The target is a DUF1902 domain-containing protein from Devosiaceae.

Target sequence: MSHFRTFTGDEPAGTIIVRLVSGEDGPRAFIRQVSDPSDEAEESIEQSEQLAVEEALALARNKAANIEGGAEIVIDLGPEAEWDERWGRLA

Starting minibinder sequence: SRGFRERLERLRRELMSTRDPEAYERILRRVLEVLEEMGEWAIREGDEESLREARKRLKIQAWLFEDVSPEVAERARRLLARVRERLRRIRQ

Predicted complex (target, then binder):
Amino acid sequence: MSHFRTFTGDEPAGTIIVRLVSGEDGPRAFIRQVSDPSDEAEESIEQSEQLAVEEALALARNKAANIEGGAEIVIDLGPEAEWDERWGRLA
Amino acid sequence: SRGFRERLERLRRELMSTRDPEAYERILRRVLEVLEEMGEWAIREGDEESLREARKRLKIQAWLFEDVSPEVAERARRLLARVRERLRRIRQ
């Protein structure tokens, strides 16, 4: 079972953030990765690139697995977005 | 029609179900191959819908390959730039 934690707004560089929003055809997700403030001024994934939630979570999990030492995946629930327990445990 | 969407959807389902890192990389490389075919076709034909899908997916592929193969990530970024330029000409 996948485990995720809630976005706190102050995440270290390398953290993968999956933001859930309520879309017109159901829940959608965006992926971004926190940039190192010393080296990166621009996020590499644009907010306009919406994905299905399950796809976003799978991509995030696989990206984290390929990072040396791993990376934390955190969930940023938008105002009207709801977590679905089928996606895993959200703490 | 070349059925690109169906080919990509099948690969995405495989990607979501795999847990083996080597299998995962092989699937990602196959996705990039399909995106290259689709992107080249979309650039040639000026198909806006396919160009937008290619833009979206190539950004994701470049990001994923950064930690696997920087050379492949750069390959994806070069095609992404061409897709973006083609979209800009359509949308003027």

All structures and changes in binding described here are computed predictions, and none has been confirmed by measurement.

How would L15F+I60K+E66L change the binder's engagement with the target?

It greatly weakens predicted engagement. In the starting design, binder L15 grazes target N62, I60 lies lightly against target L51 and L59, and E66 forms a salt bridge with target K63. Placing a charge beside two leucines while removing that bridge could be costly, but the mutant cannot be docked reliably, so the cause is uncertain. The starting design remains the parent, the best design so far, on which each mutant is built.

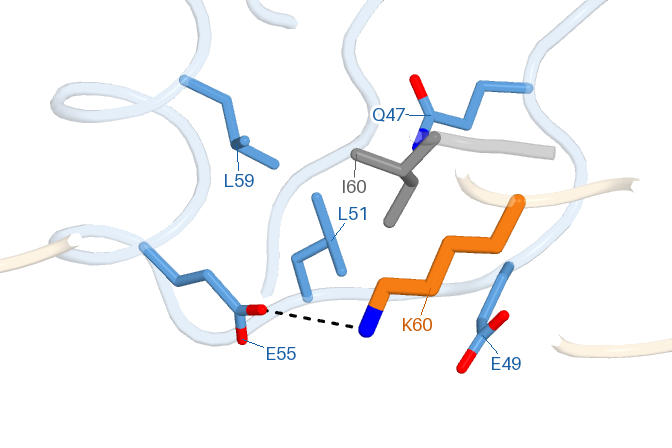
I60K near target L51, E55 and L59, with the old side chain gray, the new one orange and target residues blue. The close-ups each come from a single predicted structure, whose polar contacts are dashed; the text goes by what most predictions agree on, which may be fewer bonds.

What's the binding verdict on Y24L+L64M+V68A?

Unfavorable: much weaker predicted binding, and the parent stays. Binder Y24 rests on target N62 and L64 on target K63, while V68 just reaches target N66. All three substitutions face one stretch of target helix, and two shrink the side chain, which may loosen the fit. No dependable pose emerges to check this.

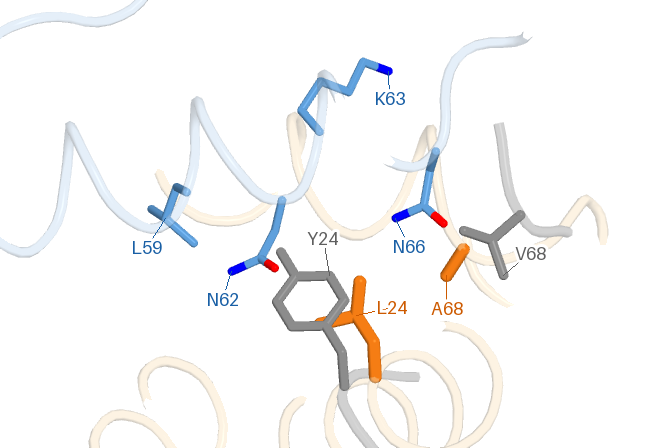
Y24L and V68A, laid onto the parent's pose, near target N62, K63 and N66.

Does L64I+E66L improve binding to the target?

No, it makes predicted binding far worse and is discarded. Both original side chains meet target K63, binder L64 by packing and E66 by charge. Leucine cannot form the salt bridge, and isoleucine branches closer to the backbone, which could disturb the packing. With the mutant's placement unresolved, either or both may be responsible.

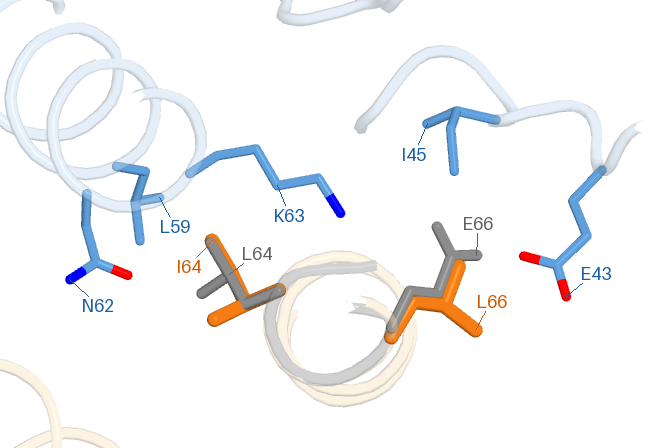
L64I and E66L near target L59, N62 and K63.

How would E9R+L15A+I90L affect engagement?

It strengthens modelled engagement, and this mutant becomes the parent. Binder positions 9 and 90 have no lasting target contact before or after, and alanine at 15 gives up a faint touch on target N62. The gains appear elsewhere: binder M16 now meets target E54, and I60 settles against target L59. A smaller residue at 15 may let its neighbors approach, though the three substitutions are not tested separately.

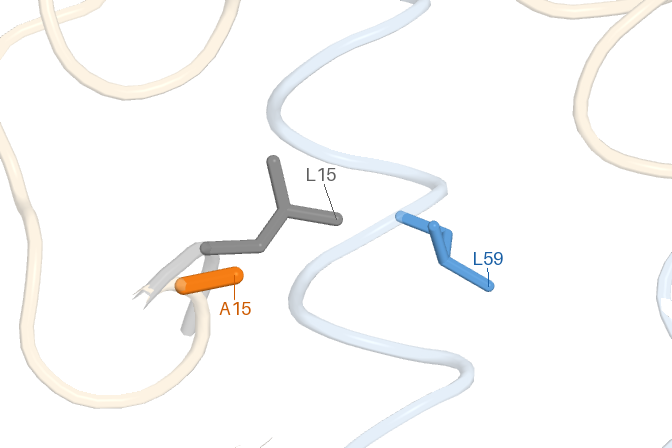
L15A near target L59.

What's the verdict on R57K+I60L+V72G?

Favorable: stronger predicted binding, so all three carry forward. The pose shifts, and binder position 57 trades a salt bridge with target E55 for one with target E49. Binder L60 touches target L51 but no longer L59, and position 72 stays off the interface.

Binder R12 also gains a bridge to target E49, and binder R55 and K56 reach target Q47. This fuller hold on the target loop may outweigh two further losses: binder K56's hydrogen bond to the backbone of target Q50, and binder L64's packing on target K63.

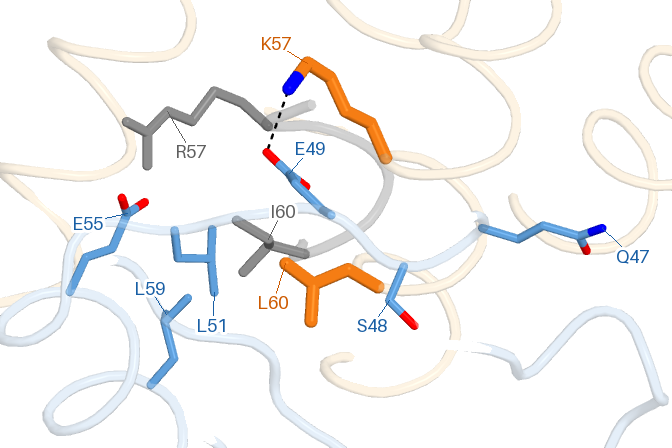
I60L and R57K near target E49, L51, E55 and L59.

Does V31I+Q61T improve binding?

Yes, according to the prediction, and both join the parent. Neither binder position, 31 in helix 2 or 61 in helix 3, touches the target consistently before or after. The contacts do not explain the gain, although an effect on the binder's own fold is possible.

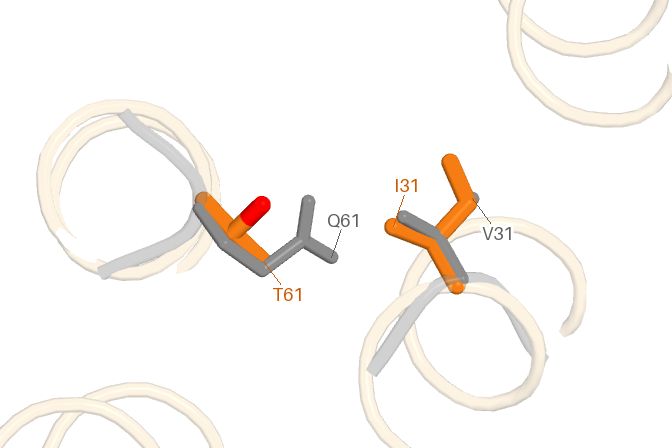
V31I and Q61T, with no target residue close enough to be drawn.

How would K56Y+K59L+V68I change engagement?

It weakens predicted engagement, so the parent stands. Binder K56 lies along target Q47, S48 and E49, whereas tyrosine meets only E49. Binder K59 hydrogen-bonds to the backbone of target Q47, which the leucine side chain cannot do; it rests on target I45 instead. Binder position 68 keeps its contact with target N66. A poorer hold on the loop may be the cost, despite new contacts such as a bridge from binder R77 to target E43.

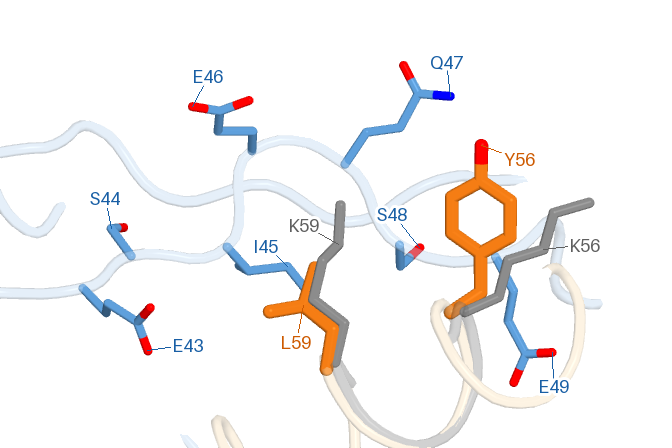
K56Y and K59L near target I45, Q47, S48 and E49.

What's the binding verdict on R12E+M16E+K56R?

Unfavorable: far weaker computed binding, and nothing is kept. Binder R12 bridges to target E49 and E55, and glutamate loses both links. Binder E16 still touches target A58, as methionine does, but brings a negative charge beside target E55. Binder R56 retains only target E49 from lysine's contacts, and binder R55, K57 and L60 lose their loop partners. Repulsion from this acidic patch is a likely contributor.

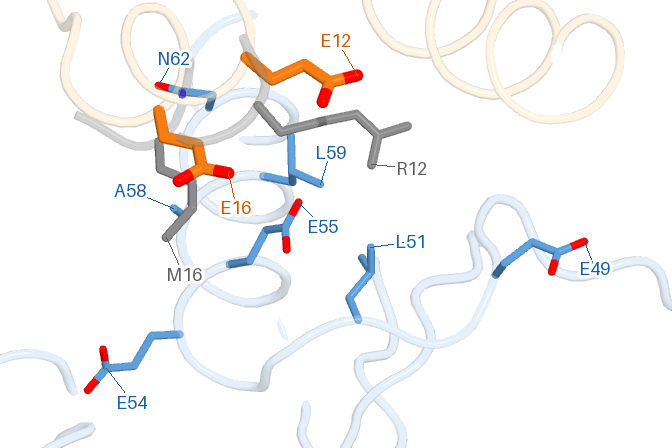
M16E and R12E near target E49, E54, E55 and A58.

Does K59L+E66L improve binding to the target?

No, binding is predicted to worsen, and the parent is retained. Binder L59 lies against target Q47 and S48 but lacks lysine's hydrogen bond to the Q47 backbone. Binder L66 merely brushes target K63, where glutamate makes a salt bridge. Binder R55 and K56 also slip off target Q47. Nonpolar contact seems a poor replacement for these polar links.

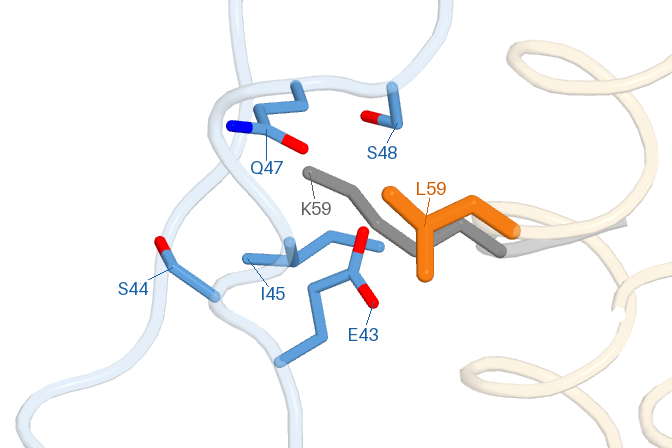
K59L near target I45, Q47 and S48.

What would Y24R+R55T+E66Q do to engagement?

It weakens engagement in the model and is set aside. Binder R24 loses the tyrosine ring's contact with target N62, the shorter T55 no longer reaches target Q47, and uncharged Q66 only grazes target K63. The backbone hydrogen bond between binder A15 and target N62 also disappears. Each substitution removes something, so none can be singled out.

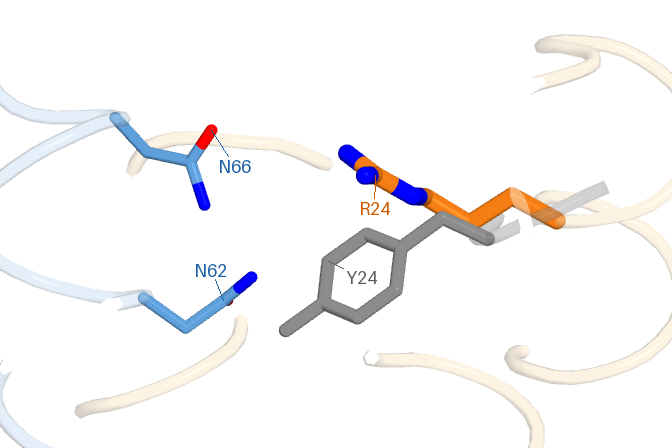
Y24R near target N62 and N66, with the parent laid onto the mutant's pose.

What's the verdict on K56I+K59R+D67V?

Unfavorable: weaker predicted binding, leaving the parent in place. Binder R59 preserves the hydrogen bond to the backbone of target Q47 and also touches target E43. Binder I56, however, loses target S48, and V67 keeps the packing on target N66 and I67 without aspartate's bridge to target K63. The losses at 56 and 67 look the likelier causes.

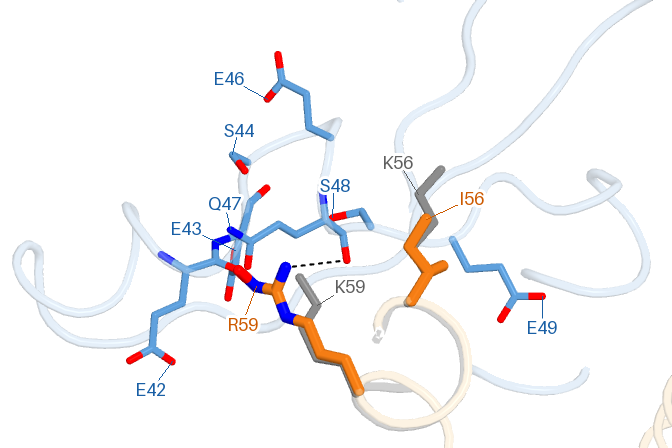
K59R and K56I near target E43, Q47, S48 and E49.

Does W63M+E66M+D67N improve binding?

No, it makes modelled binding worse and is not kept. Binder W63 spreads its broad ring across target I16, I31, Q33 and K63 and hydrogen-bonds to Q33. Methionine picks up target R32 and D36 but loses I16 and that bond. Both salt bridges to target K63 also go: binder M66 meets target P37, and binder N67 offers K63 a neutral hydrogen bond. The missing ring, the missing charges or both could account for the decline.

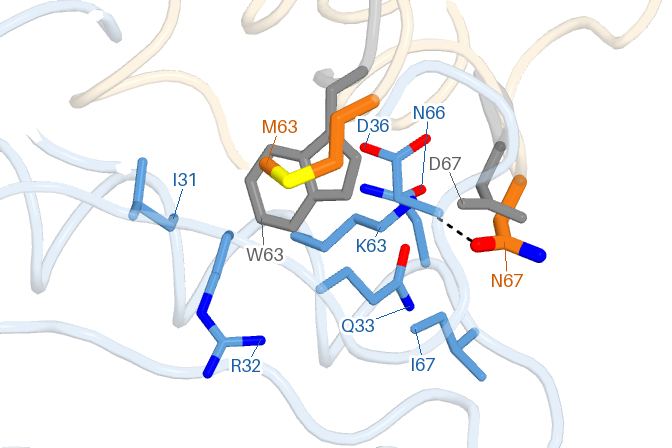
W63M and D67N near target I31, Q33, K63 and N66.

How would R55M+L64N+D67E change the binder's engagement?

It is expected to weaken engagement, so the parent is unchanged. Binder E67 retains aspartate's bridge to target K63 and its packing on target N66 and I67. But binder M55 scarcely reaches target Q47, and the polar N64 largely gives up leucine's contact with target L59. Binder A15 also loses its backbone hydrogen bond to target N62. Thinner packing is a plausible explanation.

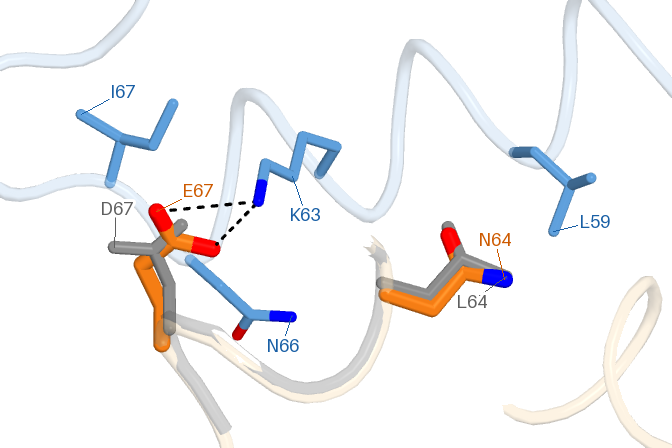
D67E and L64N near target L59, K63, N66 and I67.

What's the binding verdict on K56Y+L60Y+E66N?

Unfavorable: much weaker predicted binding, and the mutant is dropped. In the parent, K56 lines the target loop from Q47 to E49, L60 sits against target L51, and E66 pairs with target K63. Two bulky rings may crowd the loop while asparagine removes the charge pairing, but there is no trustworthy bound structure to confirm it.

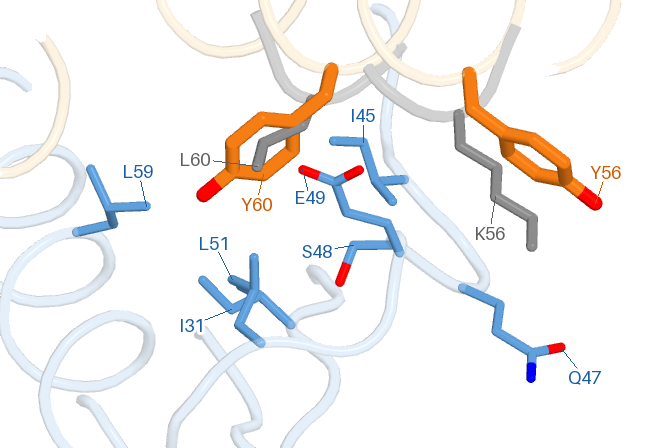
L60Y and K56Y near target Q47, E49, L51 and L59.

Does Y24N+K59Y improve binding to the target?

No, computed binding gets worse, and the parent stays. Binder N24 hydrogen-bonds to target N62 in place of the ring's packing. Binder Y59 makes the opposite trade, resting on target Q47 without lysine's bond to its backbone. Binder R84 gains a hydrogen bond to target Q47, while binder L64 leaves target L59. Keeping the same partners is apparently not enough when the kind of contact changes.

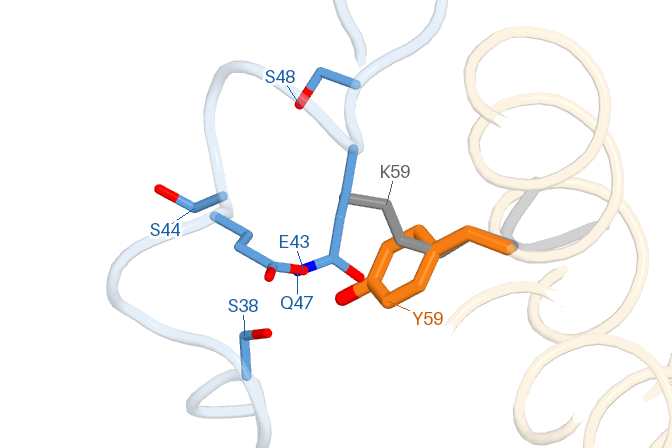
K59Y near target E43, S44, Q47 and S48.

How would M16H+K59H affect engagement?

It weakens predicted engagement and is not carried forward. Binder H16 keeps methionine's contacts with target E55 and A58, adding a hydrogen bond to E55 and packing on target L59. Binder H59, shorter than lysine, loses the bond to target Q47 and finds no stable partner. That loss may outweigh the additions, though histidine at 16 could carry its own cost.

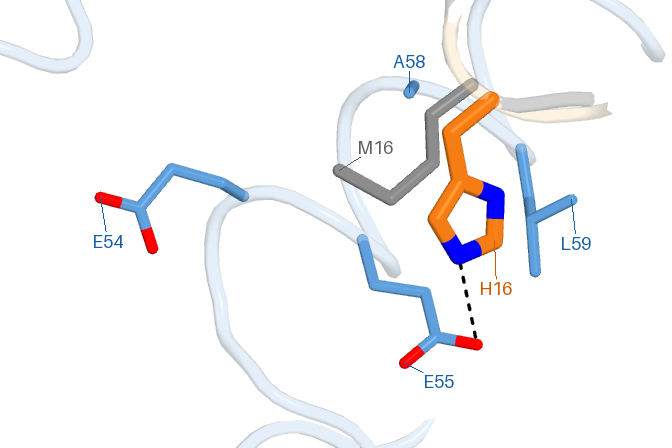
M16H near target E55, A58 and L59.

Which design comes out best overall?

It is the one carrying E9R+L15A+I90L, R57K+I60L+V72G and V31I+Q61T. It is predicted to bind far better than the starting design, with a confidently modelled interface.

Final sequence: SRGFRERLRRLRREAMSTRDPEAYERILRRILEVLEEMGEWAIREGDEESLREARKKLKLTAWLFEDVSPEGAERARRLLARVRERLRRLRQ

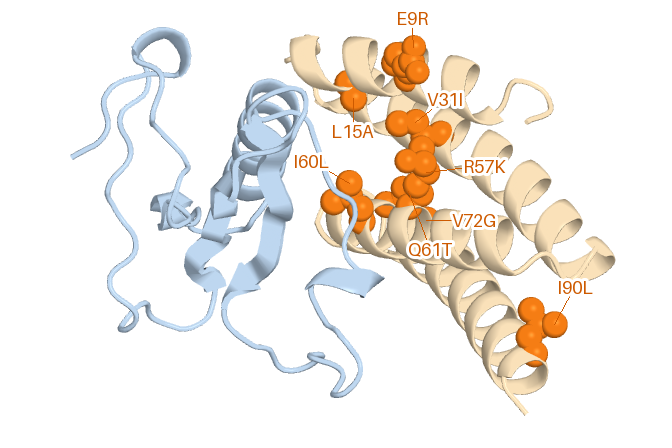
The final complex, with the target pale blue, the binder pale orange and side chains that differ from the start as orange spheres.

What does this target want from a binder?

The predictions favor positive side chains facing the target's Q47 to E49 loop and nearby E55. Binder R12 and K57 supply salt bridges, R55 and K56 lay long side chains along the loop, and K59 donates a hydrogen bond to its backbone. Opposite target K63 they favor negative charge, supplied by binder E66 and D67.

The favored packing is aromatic or aliphatic: binder W63 over target I16, I31 and Q33, Y24 on target N62, M16 on target E55 and A58, and leucines at 60 and 64 on target L51 and L59. A small alanine fits at binder position 15.

The predictions disfavor mutants that bring acids to binder positions 12 and 16, neutralize 66 or 67, put lysine or tyrosine at 60, remove the rings at 24 or 63, or give up the hydrogen bond at 59. Since every mutant combines substitutions, these preferences are inferred from groups of changes and are not established for any single one.